Mutations in a minibinder against a Bacteroides FISUMP domain-containing protein

The starting design, a 65-residue minibinder, lay against a Bacteroides FISUMP domain-containing protein through its N-terminal loop and helices 1 and 3. All structures and effects were computed by prediction, and none was measured.

Target sequence: MAFFFLGGCTKEEDADPKSTGVLINGVIWAKSNLDKTGIFATKPEEYGMFYQWNRKMAWSNISEISDWDISDEQGDVWTNENDPCPKGWRVPTNTEFETLANENKVSYEWMDNRQGALFTDKITGASIFFPASGLRQSLVTNVGNLGFYWSSSATDGNGYYMSITNYRFYPNYYGSRSYGFSVRCVLDR

Starting design: MSEEYKINDKGFDKYYKQLKAELKELIKKATPEQKKILKEVQKLTGFDFLVKASKLMKAFKELEQ

Here is the predicted structure of the unmutated complex.
């Protein structure tokens, strides 16, 4: 990292990277997935825990759950009461995921050795990593091959989400609110 | 019983439509042996389709380099 206006002189800017996030095409993204409610995973490669749409209960990325709740949440947005992100952060909107799809400003690269996707701001060179954390219902599946990330936006009784694959990503698909997907928080400005 | 067994999601239908169109174009360039593999992938549904179709699309794109 270049400290051109700091000259690399201080230790304060080396504090927890999650406290500031990474700016990519106008949105500040957390550096790692949400783990337990209100807590970021320690490393960018860690899958974190899974969440159903508009619910703040965190589900393990390894446990089997025999009676997965398939009931639907209602409403058009993820409510503040159910937002699992730490204070100062929130679940991203669909519009915010769509900012990653501007090929003039953001590049997408699948990292085989990390099994996930790297998004890089083409102007600044800053980057964020989204692991292919899979998804869950009763079982966790597709780990290392797919990643699914909830947005707070909804349509037709579904939640919008971003999916990542080794070929490309899809920022604006939607599906059943009962899926357990990852959450990558954004800074709540 | 898992929701995965009954994938009838409108969002998935959009995935299938986009990726299926790309597979059709790839099949036009494919050798007879490659066409057999691609046609088997076209029969898949759900996340199995998304995974295997994406890997094939990337592999063929890299061979064009």
């Amino acid at each position: 990292m270049a400290f051109f206006f700091l000259g690399g002189c201080t230790k304060e800017e080396d504090a927890d990277p999650k406290s500031t996030g990474v700016l990519i095409n106008g949105v500040i993204w957390a550096k790692s997935n949400l783990d337990k409610t209100g807590i970021f995973a320690t490393k960018p490669e860690e899958y974190g825990m899974f969440y159903q749409w508009n619910r703040k209960m965190a589900w393990s990325n390894i446990s089997e759950i025999s009676d997965w709740d398939i009931s639907d949440e209602q409403g058009d947005v993820w409510t503040n009461e159910n937002d699992p992100c730490p204070k100062g952060w929130r679940v991203p909107t669909n519009t915010e995921f769509e900012t990653l799809a501007n090929e003039n400003k953001v590049s997408y690269e699948w990292m085989d050795n990390r099994q996930g996707a790297l998004f890089t701001d083409k102007i600044t060179g800053a980057s964020i990593f989204f692991p292919a954390s899979g998804l869950r219902q009763s079982l966790v599946t597709n780990v290392g091959n797919l990643g699914f990330y909830w947005s707070s936006s909804a349509t037709d009784g579904n939640g919008y989400y971003m999916s990542i694959t080794n070929y490309r990503f899809y920022p604006n698909y939607y599906g059943s609110r009962s899926y357990g997907f990852s959450v990558r928080c954004v800074l709540d400005r | 019983m898992s929701e995965e067994y009954k994938i009838n999601d409108k969002g998935f239908d959009k995935y299938y439509k986009q990726l299926k169109a790309e597979l059709k174009e790839l099949i036009k360039k494919a050798t007879p042996e490659q066409k057999k593999i691609l046609k088997e992938v076209q029969k898949l549904t759900g996340f199995d389709f998304l995974v295997k179709a994406s890997k094939l699309m990337k592999a063929f794109k890299e061979l064009e380099q």

Helix 1 ran along target Y167, R168, Y170, Y173 and Y174, while helix 3 covered target L135, L146 and F148 and also reached Y167. All mutations were in the binder.

1. According to the prediction, the E4->Y/L19->G mutant bound far worse than the starting design. It could not be placed reliably. Loop residue E4 had made a backbone hydrogen bond with target Q137, and L19 had rested against target Y167. Glycine removes that side chain and tends to loosen helices, a plausible but untested cause.

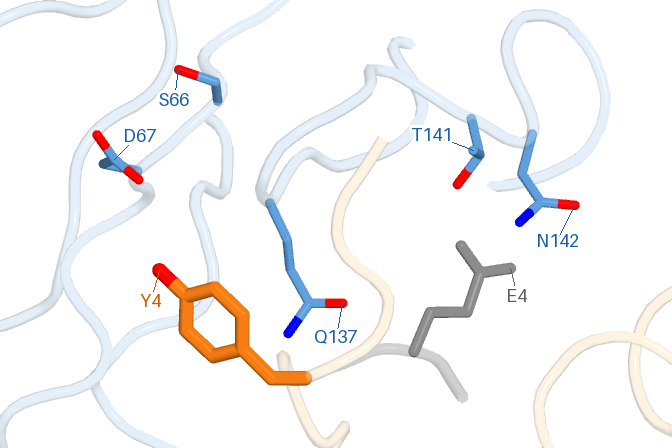
E4->Y near target Q137, T141 and N142, with the old side chain gray, the new one orange and target residues blue. These views use one predicted model apiece and draw its polar contacts as dashes; a bond that most other predictions lack is treated as absent in the text.

2. With E4->D/M57->F in place, predicted engagement was worse than for the running best, still the starting design. D4 lost the hydrogen bond to target Q137, while F57 in helix 3 kept methionine's contact with target Y167. Binder L19 left Y167 and K55 stopped bonding to target N145, so the larger ring may have shifted the fit.

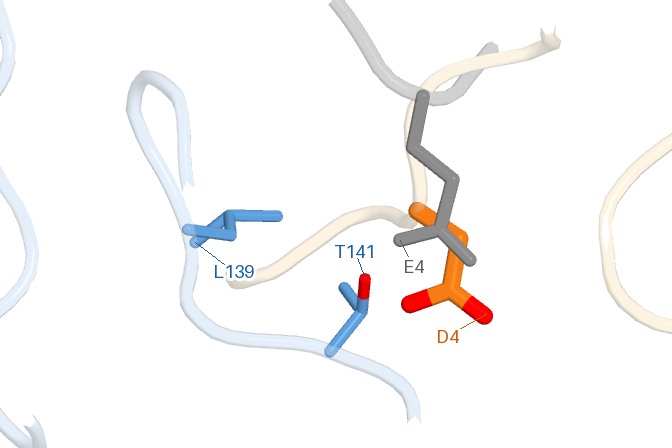
E4->D near target L139 and T141.

3. Under K14->Q/F47->K, predicted interaction was strongly disfavoured. No dependable pose emerged. K14 had lain against target Y173, and F47 against target L135, N142, L146 and F148. A charge on that largely nonpolar patch was probably costly, although the loss of K14 may have contributed.

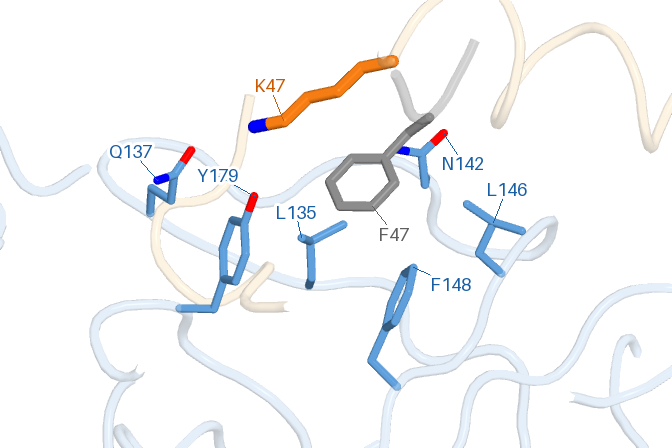
F47->K near target L135, L146 and F148.

4. The D9->K/Q18->W mutant was predicted to bind far worse than the running best. Its placement was uncertain. D9 had touched target G175 and hydrogen-bonded to the S176 backbone, while Q18 in helix 1 had bonded to target Y173. Lysine cannot accept a hydrogen bond as aspartate does, and tryptophan may have been too bulky.

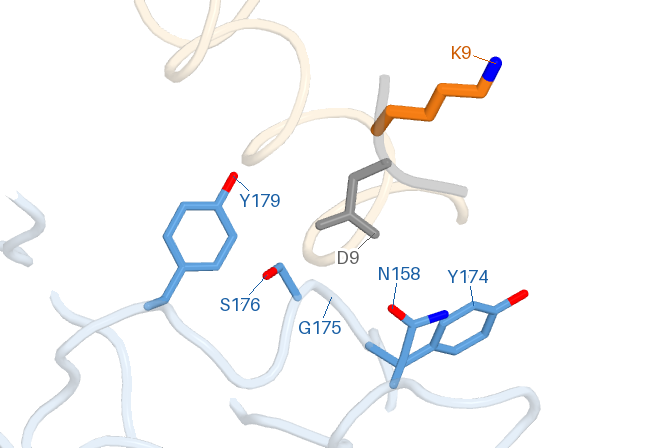
D9->K near target G175, S176 and Y179.

5. With F47->I/K55->A in place, the target was predicted to be engaged less well than by the running best. The pose was unresolved. Isoleucine kept position 47 nonpolar, but its branched shape may have fitted target L135 and L146 poorly. Alanine could not reproduce the hydrogen bond from K55 to target N145.

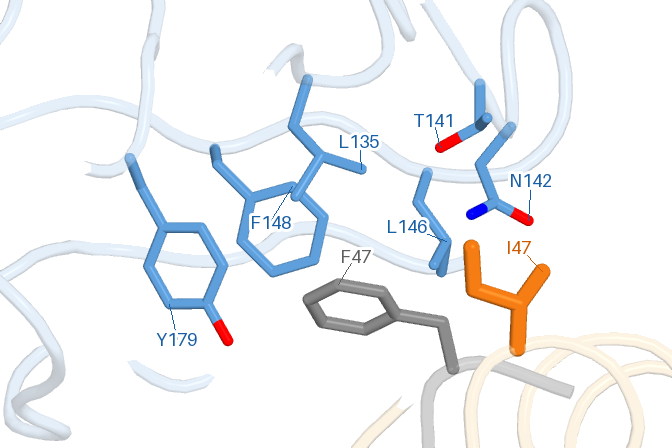
F47->I near target L135, L146 and F148.

6. Under Y15->R/K58->F, modelled interaction was heavily disfavoured. No reliable arrangement was found. Y15 had hydrogen-bonded to target S163 and nestled against Y170 and Y173. K58 had formed a salt bridge with target D112 and touched N166 and Y167. The pair put a charge into an aromatic site and removed one beside an acid, and either could have hurt.

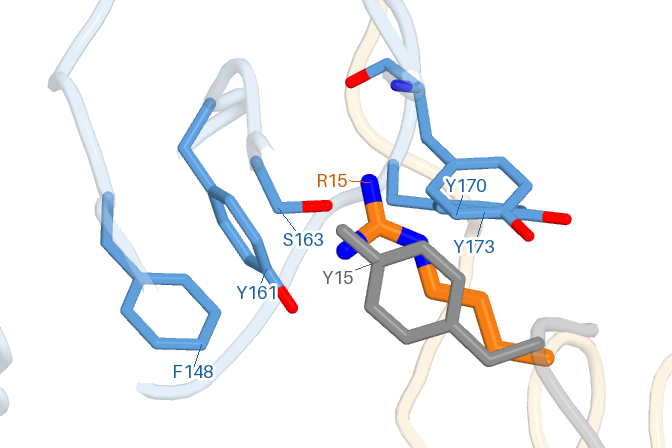
Y15->R near target S163, Y170 and Y173.

7. According to the prediction, the Y15->M/F47->L mutant bound better than the running best. M15 gave up the hydrogen bond to target S163 but lay among Y161, Y170 and Y173. L47 retained target L135 and L146 while releasing N142 and F148. Binder I7 and F12 gained contacts with target Y179 and Y161, respectively, suggesting that smaller nonpolar side chains let neighbours settle closer. Both mutations were carried forward, their separate contributions unknown.

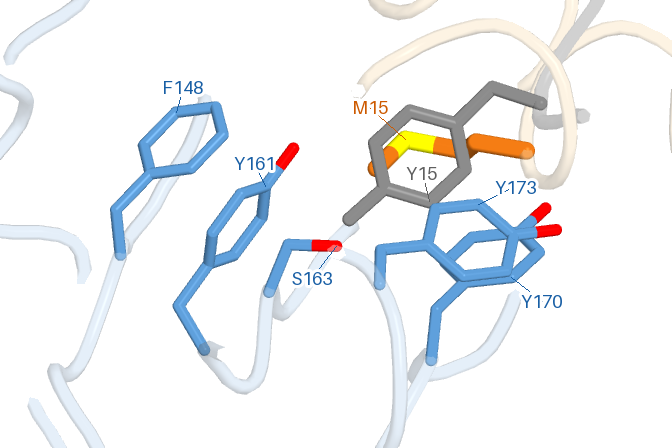
Y15->M near target Y161, Y170 and Y173.

8. With Y5->L/D9->R in place, predicted engagement was far worse than for the running best. The mutant could not be positioned with confidence. Y5 had touched target R136, Q137, L139 and T141 and hydrogen-bonded to the backbone from Q137 to L139. D9 had bonded to target S176 and Y179. Leucine lacks a hydroxyl and arginine reverses the charge, so both loop anchors may have been lost.

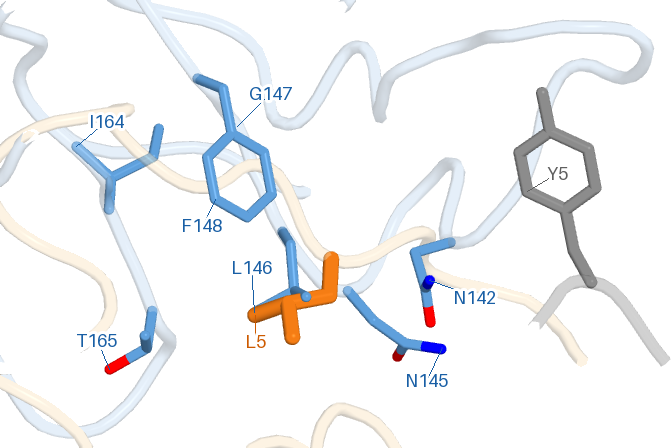
Y5->L shown with target N142, L146 and F148.

9. Under L19->E/K55->E, computed interaction was strongly disfavoured. E19 traded contact with target Y167 for a salt bridge to R168 and a hydrogen bond to Y170. E55 lost the bond to target N145 and only grazed N145 and N166, while binder L50 came away from target L146 and T165. The new polar contacts apparently could not offset a looser helix 3.

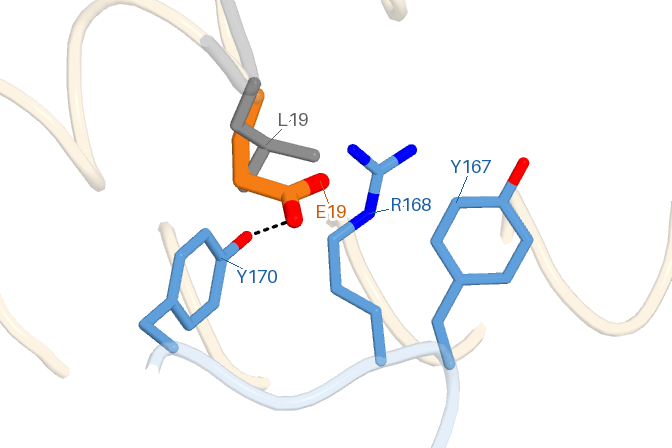
L19->E near target Y167, R168 and Y170.

10. The E3->L/L19->M mutant was expected to bind worse than the running best. Loop position 3 made no lasting contact in either form, whereas M19 touched target Y170 in place of Y167. Binder N8, Q18 and S54 gained contacts with target Y179, Y170 and Y167, respectively, but L50 again lost target L146 and T165. Leucine at 19 may help keep both helices seated.

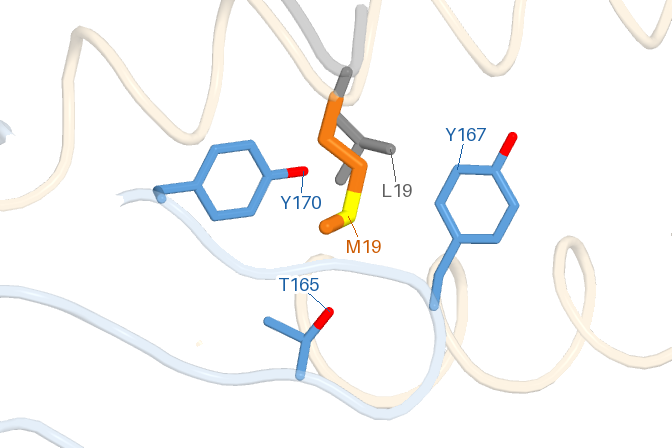
L19->M near target T165, Y167 and Y170.

11. With L47->I/V51->I in place, modelled engagement fell far below that of the running best. The pose was unreliable. L47 had met target L135 and L146, and V51 target N145 and L146. Both replacements were nonpolar, so shape was the likelier problem: branching nearer the backbone at 47, or an extra carbon at 51.

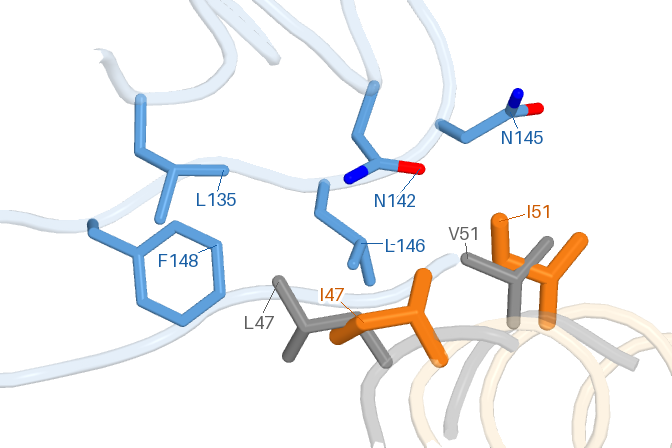
L47->I/V51->I near target L135, N145 and L146.

12. Under L47->F/M57->K, predicted interaction was greatly disfavoured. No convincing pose was obtained. Phenylalanine had fitted against target L135 and L146 in the starting design, which cast suspicion on the charge replacing M57 against target Y167. However, F47 may also have been less suitable alongside M15.

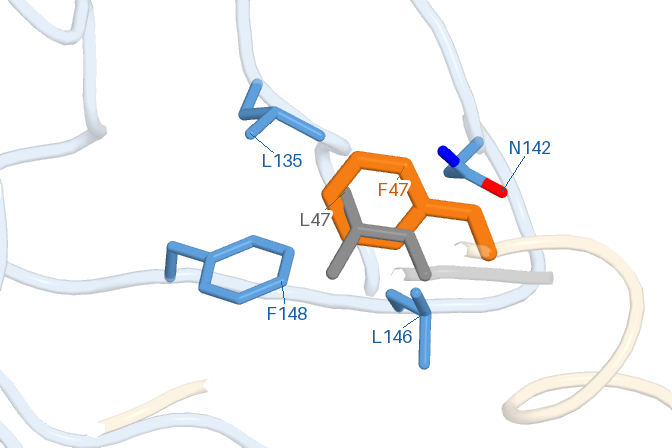
L47->F near target L135, L146 and F148.

13. According to the prediction, the E3->Q/L47->N mutant bound far worse than the running best. Its position on the target was undetermined. Since E3 had no persistent contact, the likelier cause was the polar amide replacing leucine against target L135 and L146.

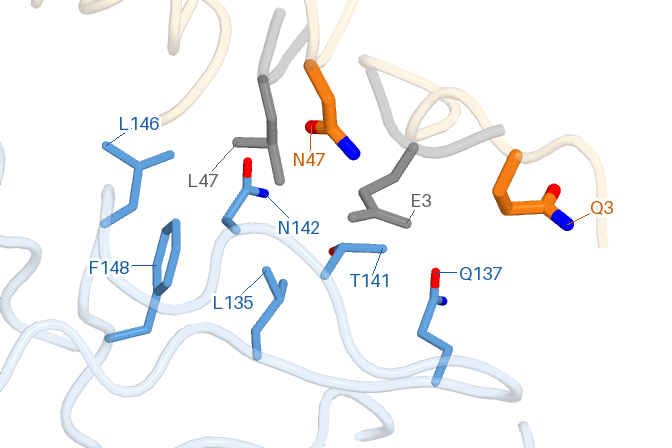
E3->Q/L47->N shown with target L135, Q137 and L146.

14. With K10->Y/Q18->E in place, the target was predicted to be engaged far better than by the running best. In that design, K10 had held no stable contact and Q18 had only brushed target R168, Y170 and Y173. Y10 now lay against target Y174, and E18 formed a salt bridge with R168 and a hydrogen bond with Y173. Binder D9 and E22 gained hydrogen bonds to target Y161 and Y167, respectively, and M15 shifted from Y161 to S163. Aromatic packing and charge pairing probably secured helix 1 together, and both mutations were carried forward.

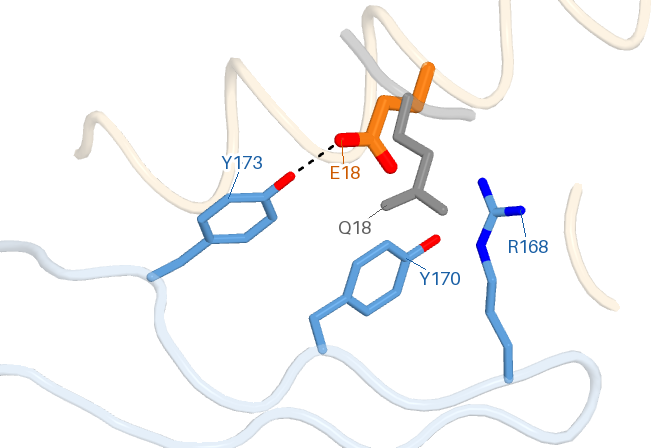
Q18->E near target R168, Y170 and Y173.

15. Under E18->H/K55->Y, computed interaction was strongly disfavoured. H18 kept the hydrogen bond to target Y173 but lost the R168 salt bridge. Y55 kept a backbone bond to target N166 but lost the bond to N145. Binder E22 gained packing against target Y167, while D9 lost its bond to Y161. The missing polar links probably outweighed the added packing.

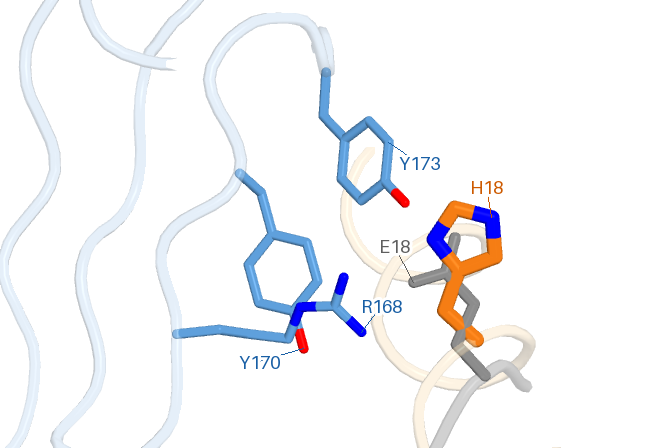
E18->H near target R168, Y170 and Y173.

The best design was mutant 14, carrying K10->Y/Y15->M/Q18->E/F47->L. It had a confidently modelled interface and was predicted to bind far better than the start.

Final design: MSEEYKINDYGFDKMYKELKAELKELIKKATPEQKKILKEVQKLTGLDFLVKASKLMKAFKELEQ

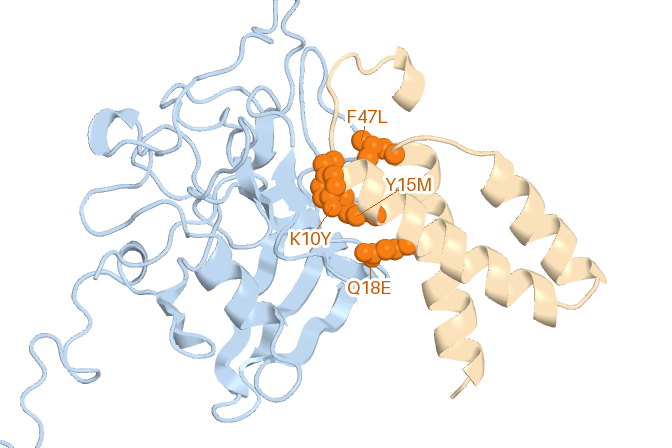
The final complex, with the target pale blue, the binder pale orange and side chains differing from the start as orange spheres.

Although mutations were only tested in pairs, the predictions favoured a binder that covered the target's tyrosines with aromatic or nonpolar side chains: Y10 on target Y174, F12 on Y161 and Y179, M15 between Y170 and Y173, and L19 and M57 on Y167. The patch around target L146 suited binder L47, L50 and V51. Favoured polar partners were binder E18 and E22 for target R168, D9 for Y161 and K55 for N145, while G11 bonded backbone to backbone with Y174. The predictions argued against positive charge at binder positions 9, 15 and 57, against polar residues or isoleucine at 47, and against replacing L19 or K55.